The starting design was a 116-residue nanobody (VHH) directed at a phage portal protein from Bacillota, whose sequence here may represent a single domain.

Target: MIKSQDIRRFIADKLRNAEFNVISSEIQEGYPKPAVFIYVYPSSITKSGGFLEDDVYSVTIKYIPKTETAQECAEAAEKIRETLMYSTIDVQDRHLTMETMDMTIEEERLTVMYDVPITQSIDECDDYDNAETIEMRGI

Starting nanobody: EVQLQASGGGLVQAGGSLRLSCAASRSISDMFQMGWYRQAPGKQRELVASISYSGHTFYPDSVKGRFAISRDNAENTVYLQMNSLKPEDTAVYYCNTDDDDFNNFWGQGTQVTVSS

The predicted pose of the binder on its target:
């Protein structure tokens, strides 16, 4: 199954390739500016019948500007849009998309928010993978 | 939980070099990001180098070109090579990891003292 970690890694790498400084989400001080923080969590998990789930992963990207100006935030917003809006989020064998990207500039900080919907198979065997793996090797 | 053990600090003359090591208690190939921070007396802790899951590195201007972060996944160890050291680099150096579950773990510091 695709998880929050997979989505965060991909988005972080895309933003790093666009020369953003992506910082760990729990760091509260000591980071150089400009800095980017990424939060990803499952905001909706719905049974879809059989072994399927309809999941929605919410992504929040926070940009902390060096100059503490709305102009720098506006430039960063355009760069993030160019980097993420019209490309797929490629995780495992999936090519995920978003429909809407919400951008807010407040107190000289940029927040970008969007949802990534996924229909995926339940991986009910993750807790048994070691046991199933051993049995399959023995077979 | 990740345990980090930083080592390699010491006293060095200005212009000299040191290599810091940070050994992790589990595979570092699974970490979202690893980094080195430093804190001088009376100063805030500051990032001096980071390396991501995919090998992207970052350095602030104060150390860019002098410091190099690297990792050895087989040894579960992250390194900081510090060259052209200045008295201003005197600090306690800490390693840090962000695991893939949005948790941060810190090692114990190692003292670096650069004499003029």
């Amino acid at each position: 199954m695709i998880k929050s970690q997979d989505i965060r890694r991909f988005i972080a790498d895309k933003l790093r390739n666009a020369e953003f400084n992506v910082i760990s989400s729990e760091i509260q001080e000591g980071y150089p500016k400009p800095a980017v923080f990424i939060y990803v969590y499952p905001s909706s998990i719905t049974k879809s019948g059989g072994f399927l789930e309809d999941d929605v992963y919410s992504v929040t990207i926070k940009y902390i500007p060096k100059t503490e100006t709305a102009q720098e935030c506006a430039e960063a917003a355009e760069k993030i849009r160019e980097t993420l809006m019209y490309s797929t989020i490629d995780v495992q064998d999936r090519h995920l998309t978003m429909e809407t990207m919400d951008m807010t500039i407040e107190e000289e900080r940029l927040t970008v928010m969007y949802d990534v919907p996924i229909t995926q198979s339940i991986d009910e065997c993750d807790d048994y993978d070691n046991a199933e793996t051993i049995e399959m090797r023995g077979i | 939980e990740v345990q980090l053990q930083a080592s390699g600090g010491g006293l060095v003359q200005a212009g000299g070099s040191l290599r810091l090591s940070c050994a992790a208690s589990r595979s570092i190939s699974d970490m979202f990001q690893m980094g080195w921070y430093r804190q001088a007396p009376g100063k805030q802790r500051e990032l001096v180098a980071s390396i991501s899951y995919s090998g992207h590195t970052f350095y602030p201007d104060s150390v860019k070109g002098r410091f190099a972060i690297s990792r050895d996944n087989a040894e579960n160890t992250v390194y900081l090579q510090m060259n052209s050291l200045k008295p201003e680099d005197t600090a306690v150096y800490y390693c840090n990891t962000d695991d893939d579950d949005f948790n941060n773990f810190w090692g114990q510091g190692t003292q670096v003292t650069v004499s003029s």

All structures and binding outcomes below were predicted by computation, and none was measured. Numbering is sequential along each chain and follows no antibody scheme.

The nanobody's CDR1 placed Phe32 against Arg8, Arg9 and Ala12 of a target helix, while its Gln33 hydrogen-bonded to target Val22 and Ser24. In CDR2, Tyr53 met target Arg9, Ser54 bonded to target Asp13, and His56 reached target Arg16 and Asn17. CDR3 paired Asp98 with target Arg8 and Asp100 with target Arg9. Framework residues, including Leu47, touched a neighbouring target loop.

## Variant 1

With p.Ile28Leu/p.His56Ile/p.Asp98Ser, predicted binding was stronger than at the start, making this the current lead. Binder Ile56 gave up histidine's hydrogen bond to target Asn17 and lay against target Asp13 and Arg16. Binder Ser98 kept a bond to target Ser24 but lost the salt bridge to target Arg8, while position 28 still made no lasting contact. Closer packing along the helix may have outweighed the polar losses.

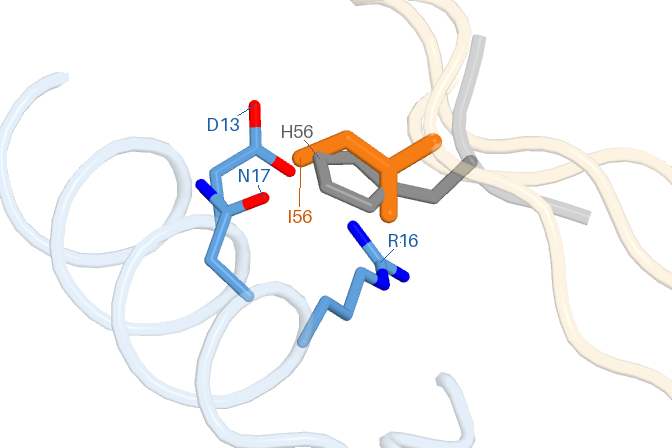
The p.His56Ile site, with the old side chain in gray, the new one in orange, and target Asp13, Arg16 and Asn17 in blue. Throughout, dashed lines are the polar contacts of just the one model drawn; the text follows the consensus of the predictions, so the two can differ.

## Variant 2

The pair p.Phe32His/p.Ile56Leu ranked far worse than the current lead and could not be placed reliably on the target. Binder Phe32 had touched target Arg8, Arg9, Ala12, Arg16 and Ser24. A smaller, more polar ring may have filled that site poorly, although leucine's different branching at 56 could also have mattered.

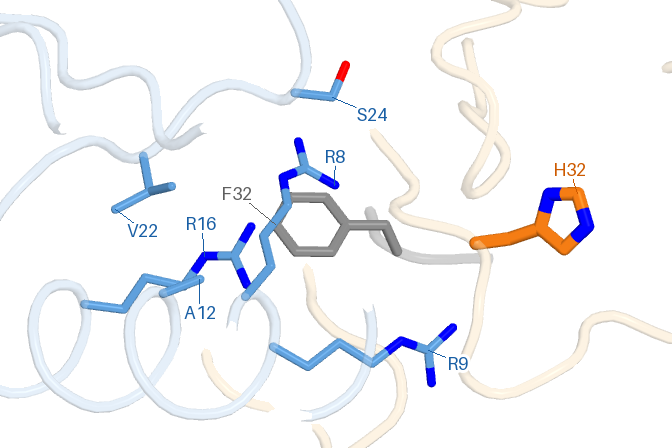
The p.Phe32His site, overlaid on the lead's pose, near target Arg8, Arg9, Ala12 and Arg16.

## Variant 3

For p.Ser52Tyr/p.Asn96Leu, predicted binding was greatly reduced, and no dependable complex emerged. Binder Ser52 had hydrogen-bonded to target Asp13 beside target Arg16, where a tyrosine may have been too bulky. Binder Asn96 had made no persistent contact, so the interface offered no explanation for its part.

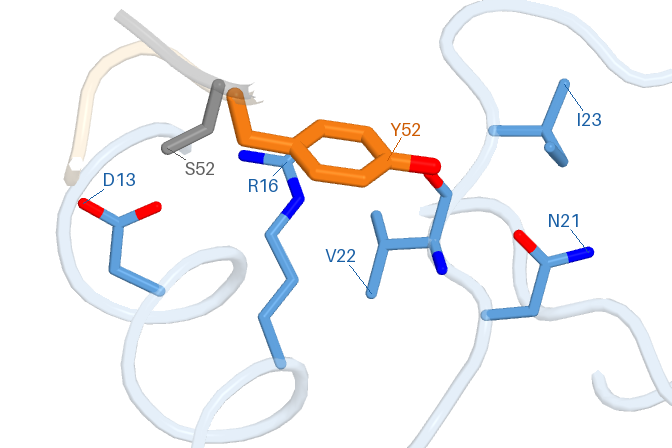
The p.Ser52Tyr site, superimposed on the lead's pose, with target Asp13, Arg16 and Val22.

## Variant 4

The combination p.Phe32Tyr/p.Ser52Thr/p.Ser54Gly scored far below the current lead, with its placement uncertain. Both binder serines had bonded to target Asp13. Glycine removed one hydroxyl and threonine added a methyl beside the other, while tyrosine's extra hydroxyl may have crowded the site around binder position 32.

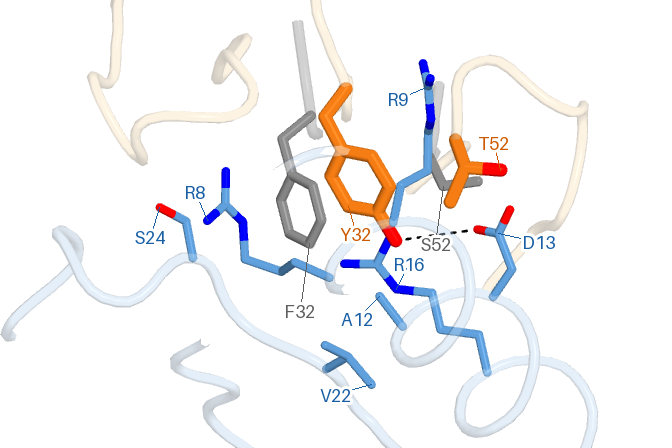
The p.Phe32Tyr/p.Ser52Thr sites with target Arg8, Arg9, Asp13 and Arg16.

## Variant 5

After p.Asp30Trp/p.Tyr53Pro, predicted binding was much weaker and the binding mode was unresolved. The backbone of binder Asp30 had bonded to target Arg9, and binder Tyr53 had covered target Arg9 and Asp13. Proline removed that aromatic surface, and either substitution could have reshaped its loop.

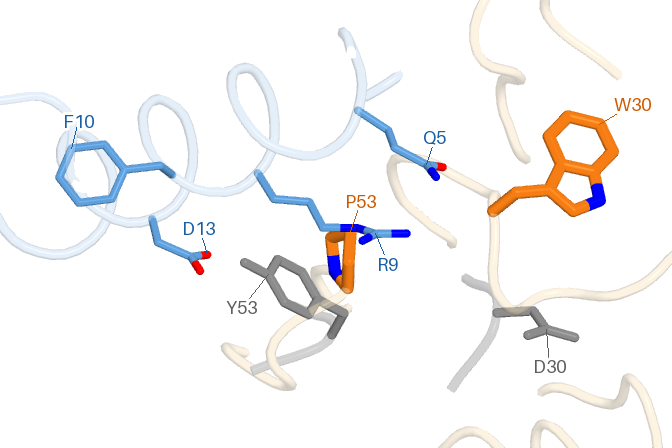
The p.Asp30Trp/p.Tyr53Pro sites beside target Gln5, Arg9, Phe10 and Asp13.

## Variant 6

The variant p.Phe58Tyr/p.Asp99Thr/p.Asn104Tyr ranked far worse and gave no trustworthy pose. Binder Phe58 had rested on target Asn21, whereas binder Asp99 and Asn104 had only grazed the target. These modest contacts did not explain so large a drop.

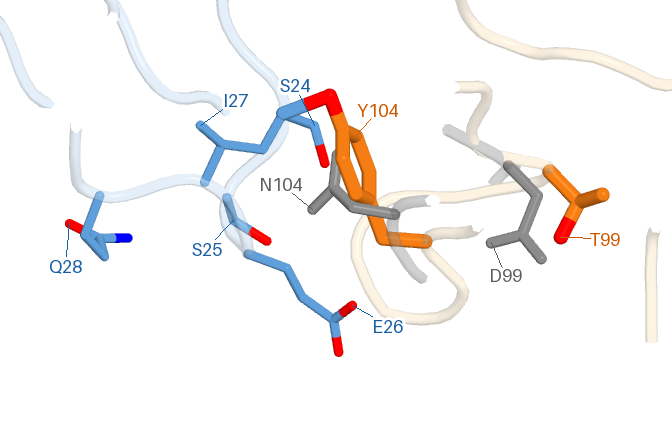
The p.Asp99Thr/p.Asn104Tyr sites with the target stretch from Ser24 to Gln28.

## Variant 7

With p.Phe32Ile/p.Tyr53Phe, the design scored far below the current lead and its position was undetermined. Phenylalanine at binder 53 lacked the hydroxyl needed for a side-chain bond to target Asp13. Isoleucine kept binder 32 hydrophobic, but a branched chain may have replaced a flat ring poorly among the target's arginines.

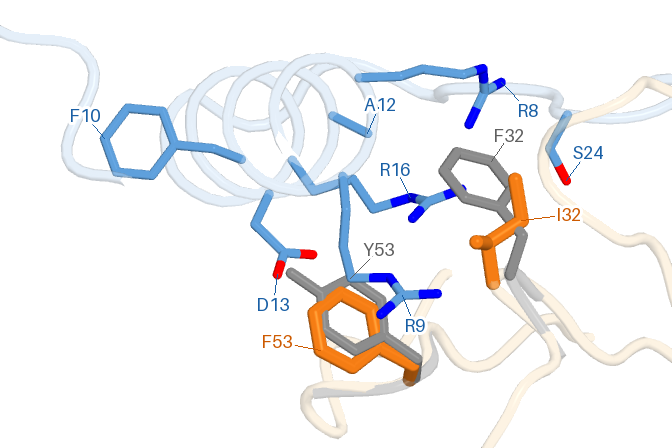
The p.Phe32Ile/p.Tyr53Phe sites near target Arg8, Arg9, Ala12 and Asp13.

## Variant 8

The substitutions p.Tyr53Trp/p.Ile56Phe improved predicted binding, and both were carried forward. Binder Trp53 still lay on target Arg9 and Asp13, though without tyrosine's hydrogen bond, and binder Phe56 extended that position's contact to target Asn17. Backbone bonding to target Arg9 moved from binder Asp30 to Ser29 and Met31. The larger rings plausibly covered the helix better, but their contributions could not be separated.

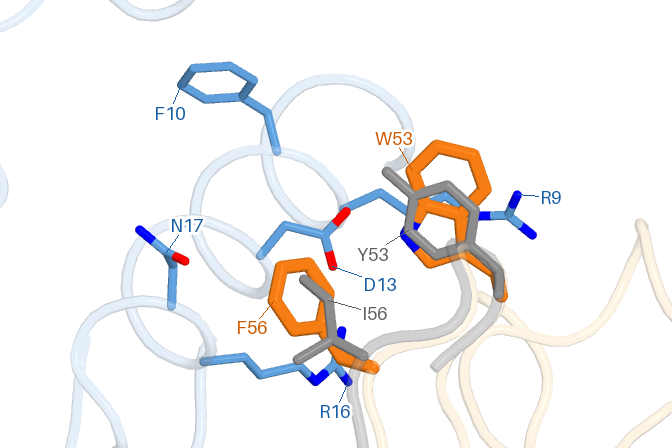
The p.Tyr53Trp/p.Ile56Phe sites with target Arg9, Asp13, Arg16 and Asn17.

## Variant 9

The set p.Phe56Tyr/p.Asp99Glu/p.Asn104Leu ranked far worse than the new lead, with no reliable complex. Binder Phe56 had contacted target Asp13, Arg16 and Asn17, while the two CDR3 positions were peripheral. The added hydroxyl may have fitted badly, or CDR3 may have changed shape.

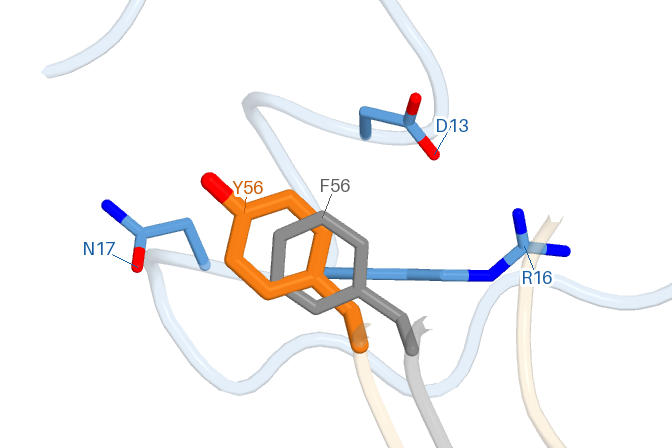
The p.Phe56Tyr site beside target Asp13, Arg16 and Asn17.

## Variant 10

For p.Phe32Leu/p.Phe56Tyr, predicted binding was much weaker and the pose remained uncertain. Leucine may have underfilled the space that binder Phe32 occupied between the target helix and target Val22 and Ser24. Binder Tyr56 was shared with the previous variant, however, and was also a plausible cause.

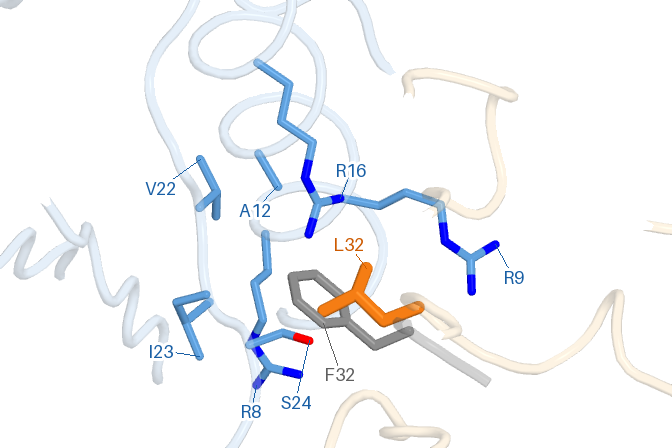
The p.Phe32Leu site among target Arg8, Arg9, Ala12, Val22 and Ser24.

## Variant 11

Introducing p.Phe32Met/p.Phe58Leu/p.Phe102Met sharply reduced predicted binding and left no credible placement. Besides Phe32, the binder lost the Phe58 ring from target Asn21 and Pro32, and the Phe102 ring from target Arg8, Phe37 and Tyr39. All the replacements were hydrophobic, suggesting that shape mattered at one or more of these sites.

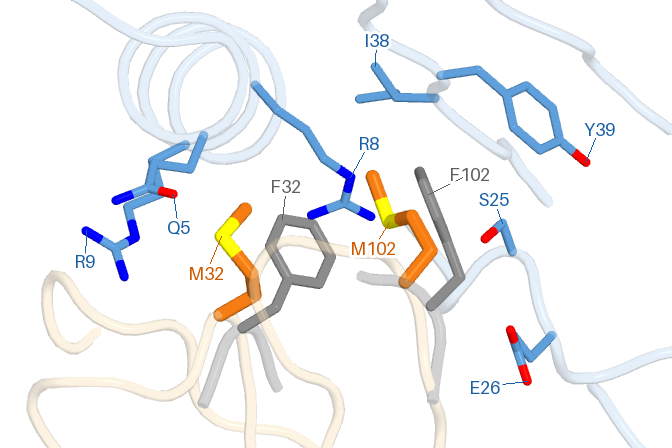
The p.Phe32Met/p.Phe102Met sites with target Gln5, Arg8, Arg9 and Tyr39.

## Variant 12

The pair p.Phe56Lys/p.Asp100Trp scored far below the current lead, without a settled binding mode. Binder Lys56 would have put positive charge near target Arg16, and binder Trp100 could not keep aspartate's salt bridge to target Arg9. Both plausibly worsened the charge match with this arginine-rich helix.

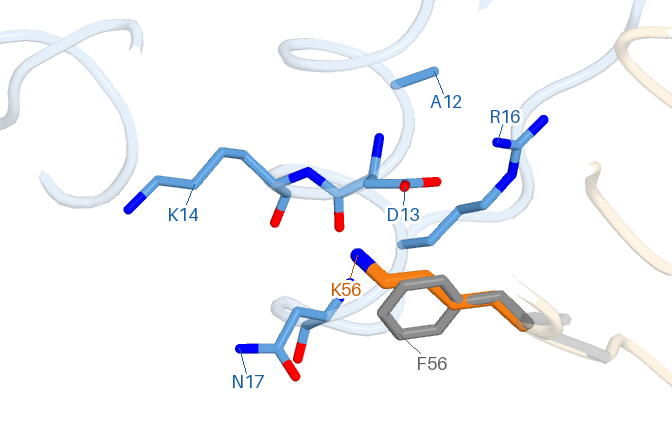
The p.Phe56Lys site, overlaid on the lead's pose, near target Asp13, Lys14, Arg16 and Asn17.

## Variant 13

With p.Phe32Asp/p.Ser54Gly/p.Asp99Glu, the design ranked far worse, and its pose shifted. Binder Asp32 formed salt bridges with target Arg8 and Arg16 but sat close to the like-charged target Asp13. Binder Gly54 bonded to that aspartate through its backbone, and binder Glu99 only brushed target Arg9. The new ion pairs apparently failed to offset the repulsion and lost ring packing.

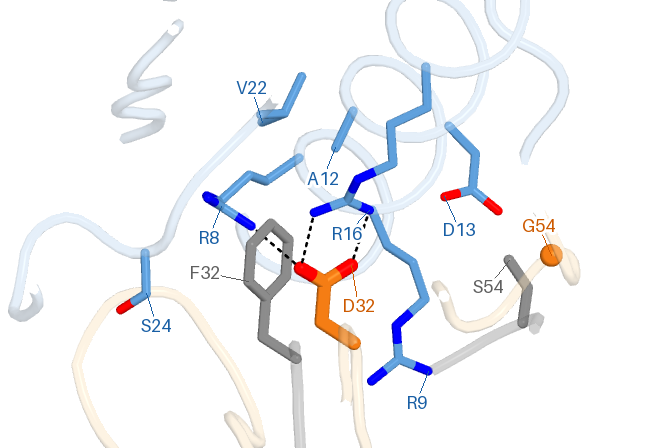
The p.Phe32Asp/p.Ser54Gly sites with target Arg8, Asp13 and Arg16.

## Variant 14

The variant p.Met31Phe/p.Phe56Ile scored above the current lead and replaced it. Binder Phe31 kept the backbone bond to target Arg9, while binder Ile56 retained target Asp13 and Arg16 but no longer reached Asn17. Binder Trp53 gained a hydrogen bond to the backbone of target Arg9. Neither new side chain added a contact, so the benefit may have been indirect, through the seating of the loops.

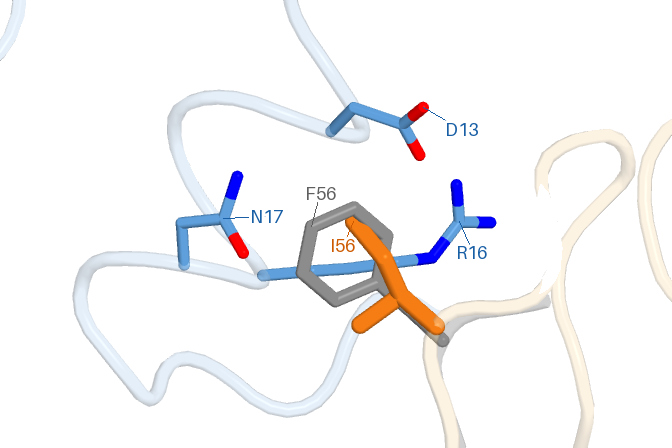
The p.Phe56Ile site next to target Asp13, Arg16 and Asn17.

## Variant 15

After p.Ser52Glu/p.Phe58Lys, predicted binding was far weaker than the new lead's, and no pose could be trusted. Glutamate at binder 52 replaced a hydrogen-bond partner of target Asp13 with a potentially repulsive charge. Lysine at binder 58 removed the ring that had rested against target Asn21 and Pro32.

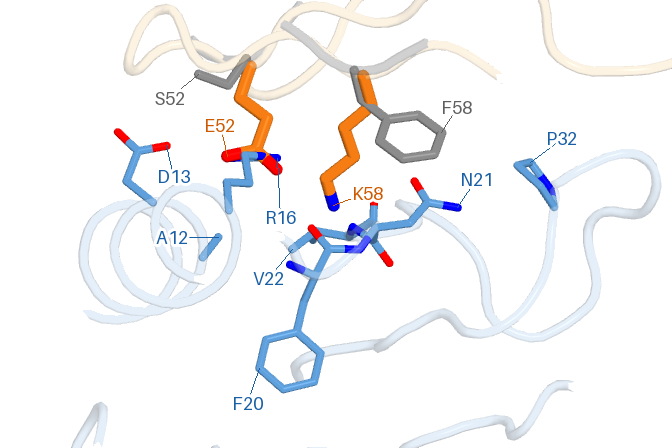
The p.Ser52Glu/p.Phe58Lys sites, superimposed on the lead's pose, with target Asp13, Arg16, Asn21 and Pro32.

## Variant 16

The substitutions p.Phe32Gln/p.Phe102Asp greatly reduced predicted binding. Binder Gln32 touched only target Arg9. Binder Asp102 gained a salt bridge to target Arg8 and hydrogen bonds to target Ser24 and Ser25, but left target Phe37 and Tyr39. As in variant 13, added polar contacts seemed a poor exchange for aromatic packing.

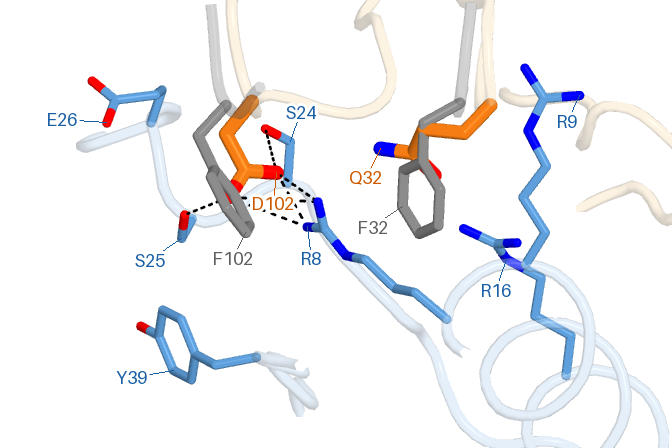
The p.Phe32Gln/p.Phe102Asp sites near target Arg8, Arg9, Ser24, Ser25 and Tyr39.

## Variant 17

The combination p.Trp53Gln/p.Asp99Glu/p.Asp100Glu ranked far worse. Binder Gln53 stayed against target Arg9 but lost tryptophan's hydrogen bonds and its contact with target Asp13. Binder Glu100 bridged to both target Arg8 and Arg9, while binder Glu99 made no lasting contact. The losses around position 53 may have outweighed the extra salt bridge.

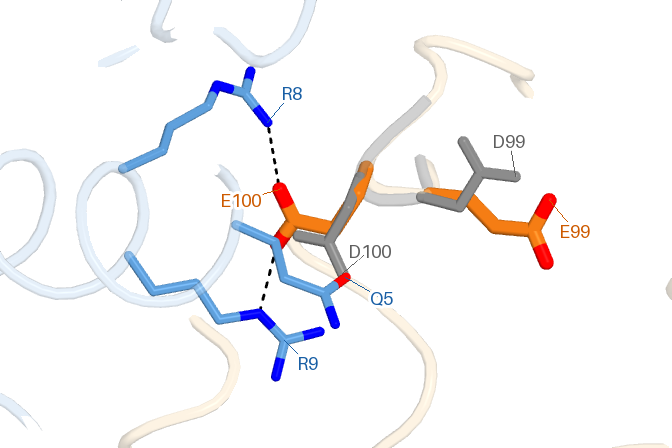
The p.Asp99Glu/p.Asp100Glu sites with target Gln5, Arg8 and Arg9.

## Variant 18

With p.Gln33His/p.Phe58Tyr, the design scored below the current lead and adopted a different pose. Binder Gln33 had bonded to target Arg16 and the backbone of target Val22, whereas histidine bonded to target Asp13 and leaned on Arg16. The ring at binder 58 moved from target Asn21 and Pro32 to Asn17. Both positions thus left the target's loop for its helix, which may have cost useful anchoring.

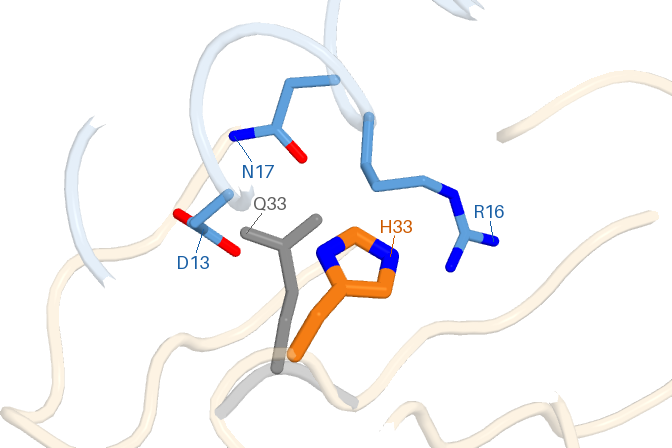
The p.Gln33His site, with the earlier binder overlaid on the new pose, beside target Asp13, Arg16 and Asn17.

## The final design

Variant 14 was the best overall. It carried p.Ile28Leu/p.Met31Phe/p.Tyr53Trp/p.His56Ile/p.Asp98Ser relative to the start, ranked far better than that design, and had a confidently predicted interface.

Final nanobody: EVQLQASGGGLVQAGGSLRLSCAASRSLSDFFQMGWYRQAPGKQRELVASISWSGITFYPDSVKGRFAISRDNAENTVYLQMNSLKPEDTAVYYCNTSDDDFNNFWGQGTQVTVSS

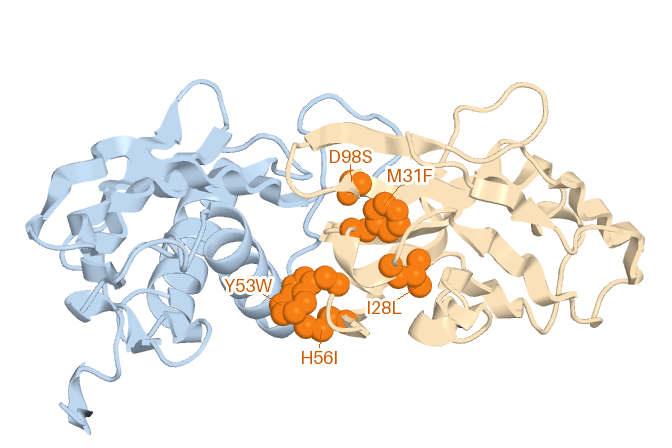
The whole final complex, with the target in pale blue, the binder in pale orange and the side chains that differ from the start as orange spheres.

No substitution was tested alone, so preferences at single positions remained inferences. The predictions most consistently favored phenylalanine at binder 32, against target Arg8, Arg9, Ala12, Val22 and Ser24. Every variant that replaced it ranked far worse, whether the replacement was aromatic, aliphatic, polar or acidic. They also favored tryptophan at binder 53 and a nonpolar side chain at 56, where isoleucine and phenylalanine both appeared in leads. Such groups suit arginine, which offers a hydrocarbon stem and a flat face as well as a charge.

Around this core, the favored binder kept small hydroxyl side chains at 52 and 54 for target Asp13, serine at 98 for target Ser24, and glutamine at 33 for target Arg16 and Val22. Its Asp100 and CDR1 backbone held target Arg9. Its Phe58 and framework Leu47 covered target Pro32, and its Phe102 reached target Phe37 and Tyr39.

The predictions disfavored bulk or negative charge at binder 52, lysine at 56 or 58, and even tyrosine at those two positions. Above all, they favored keeping the binder's aromatic packing over trading it for more salt bridges to the target's arginines.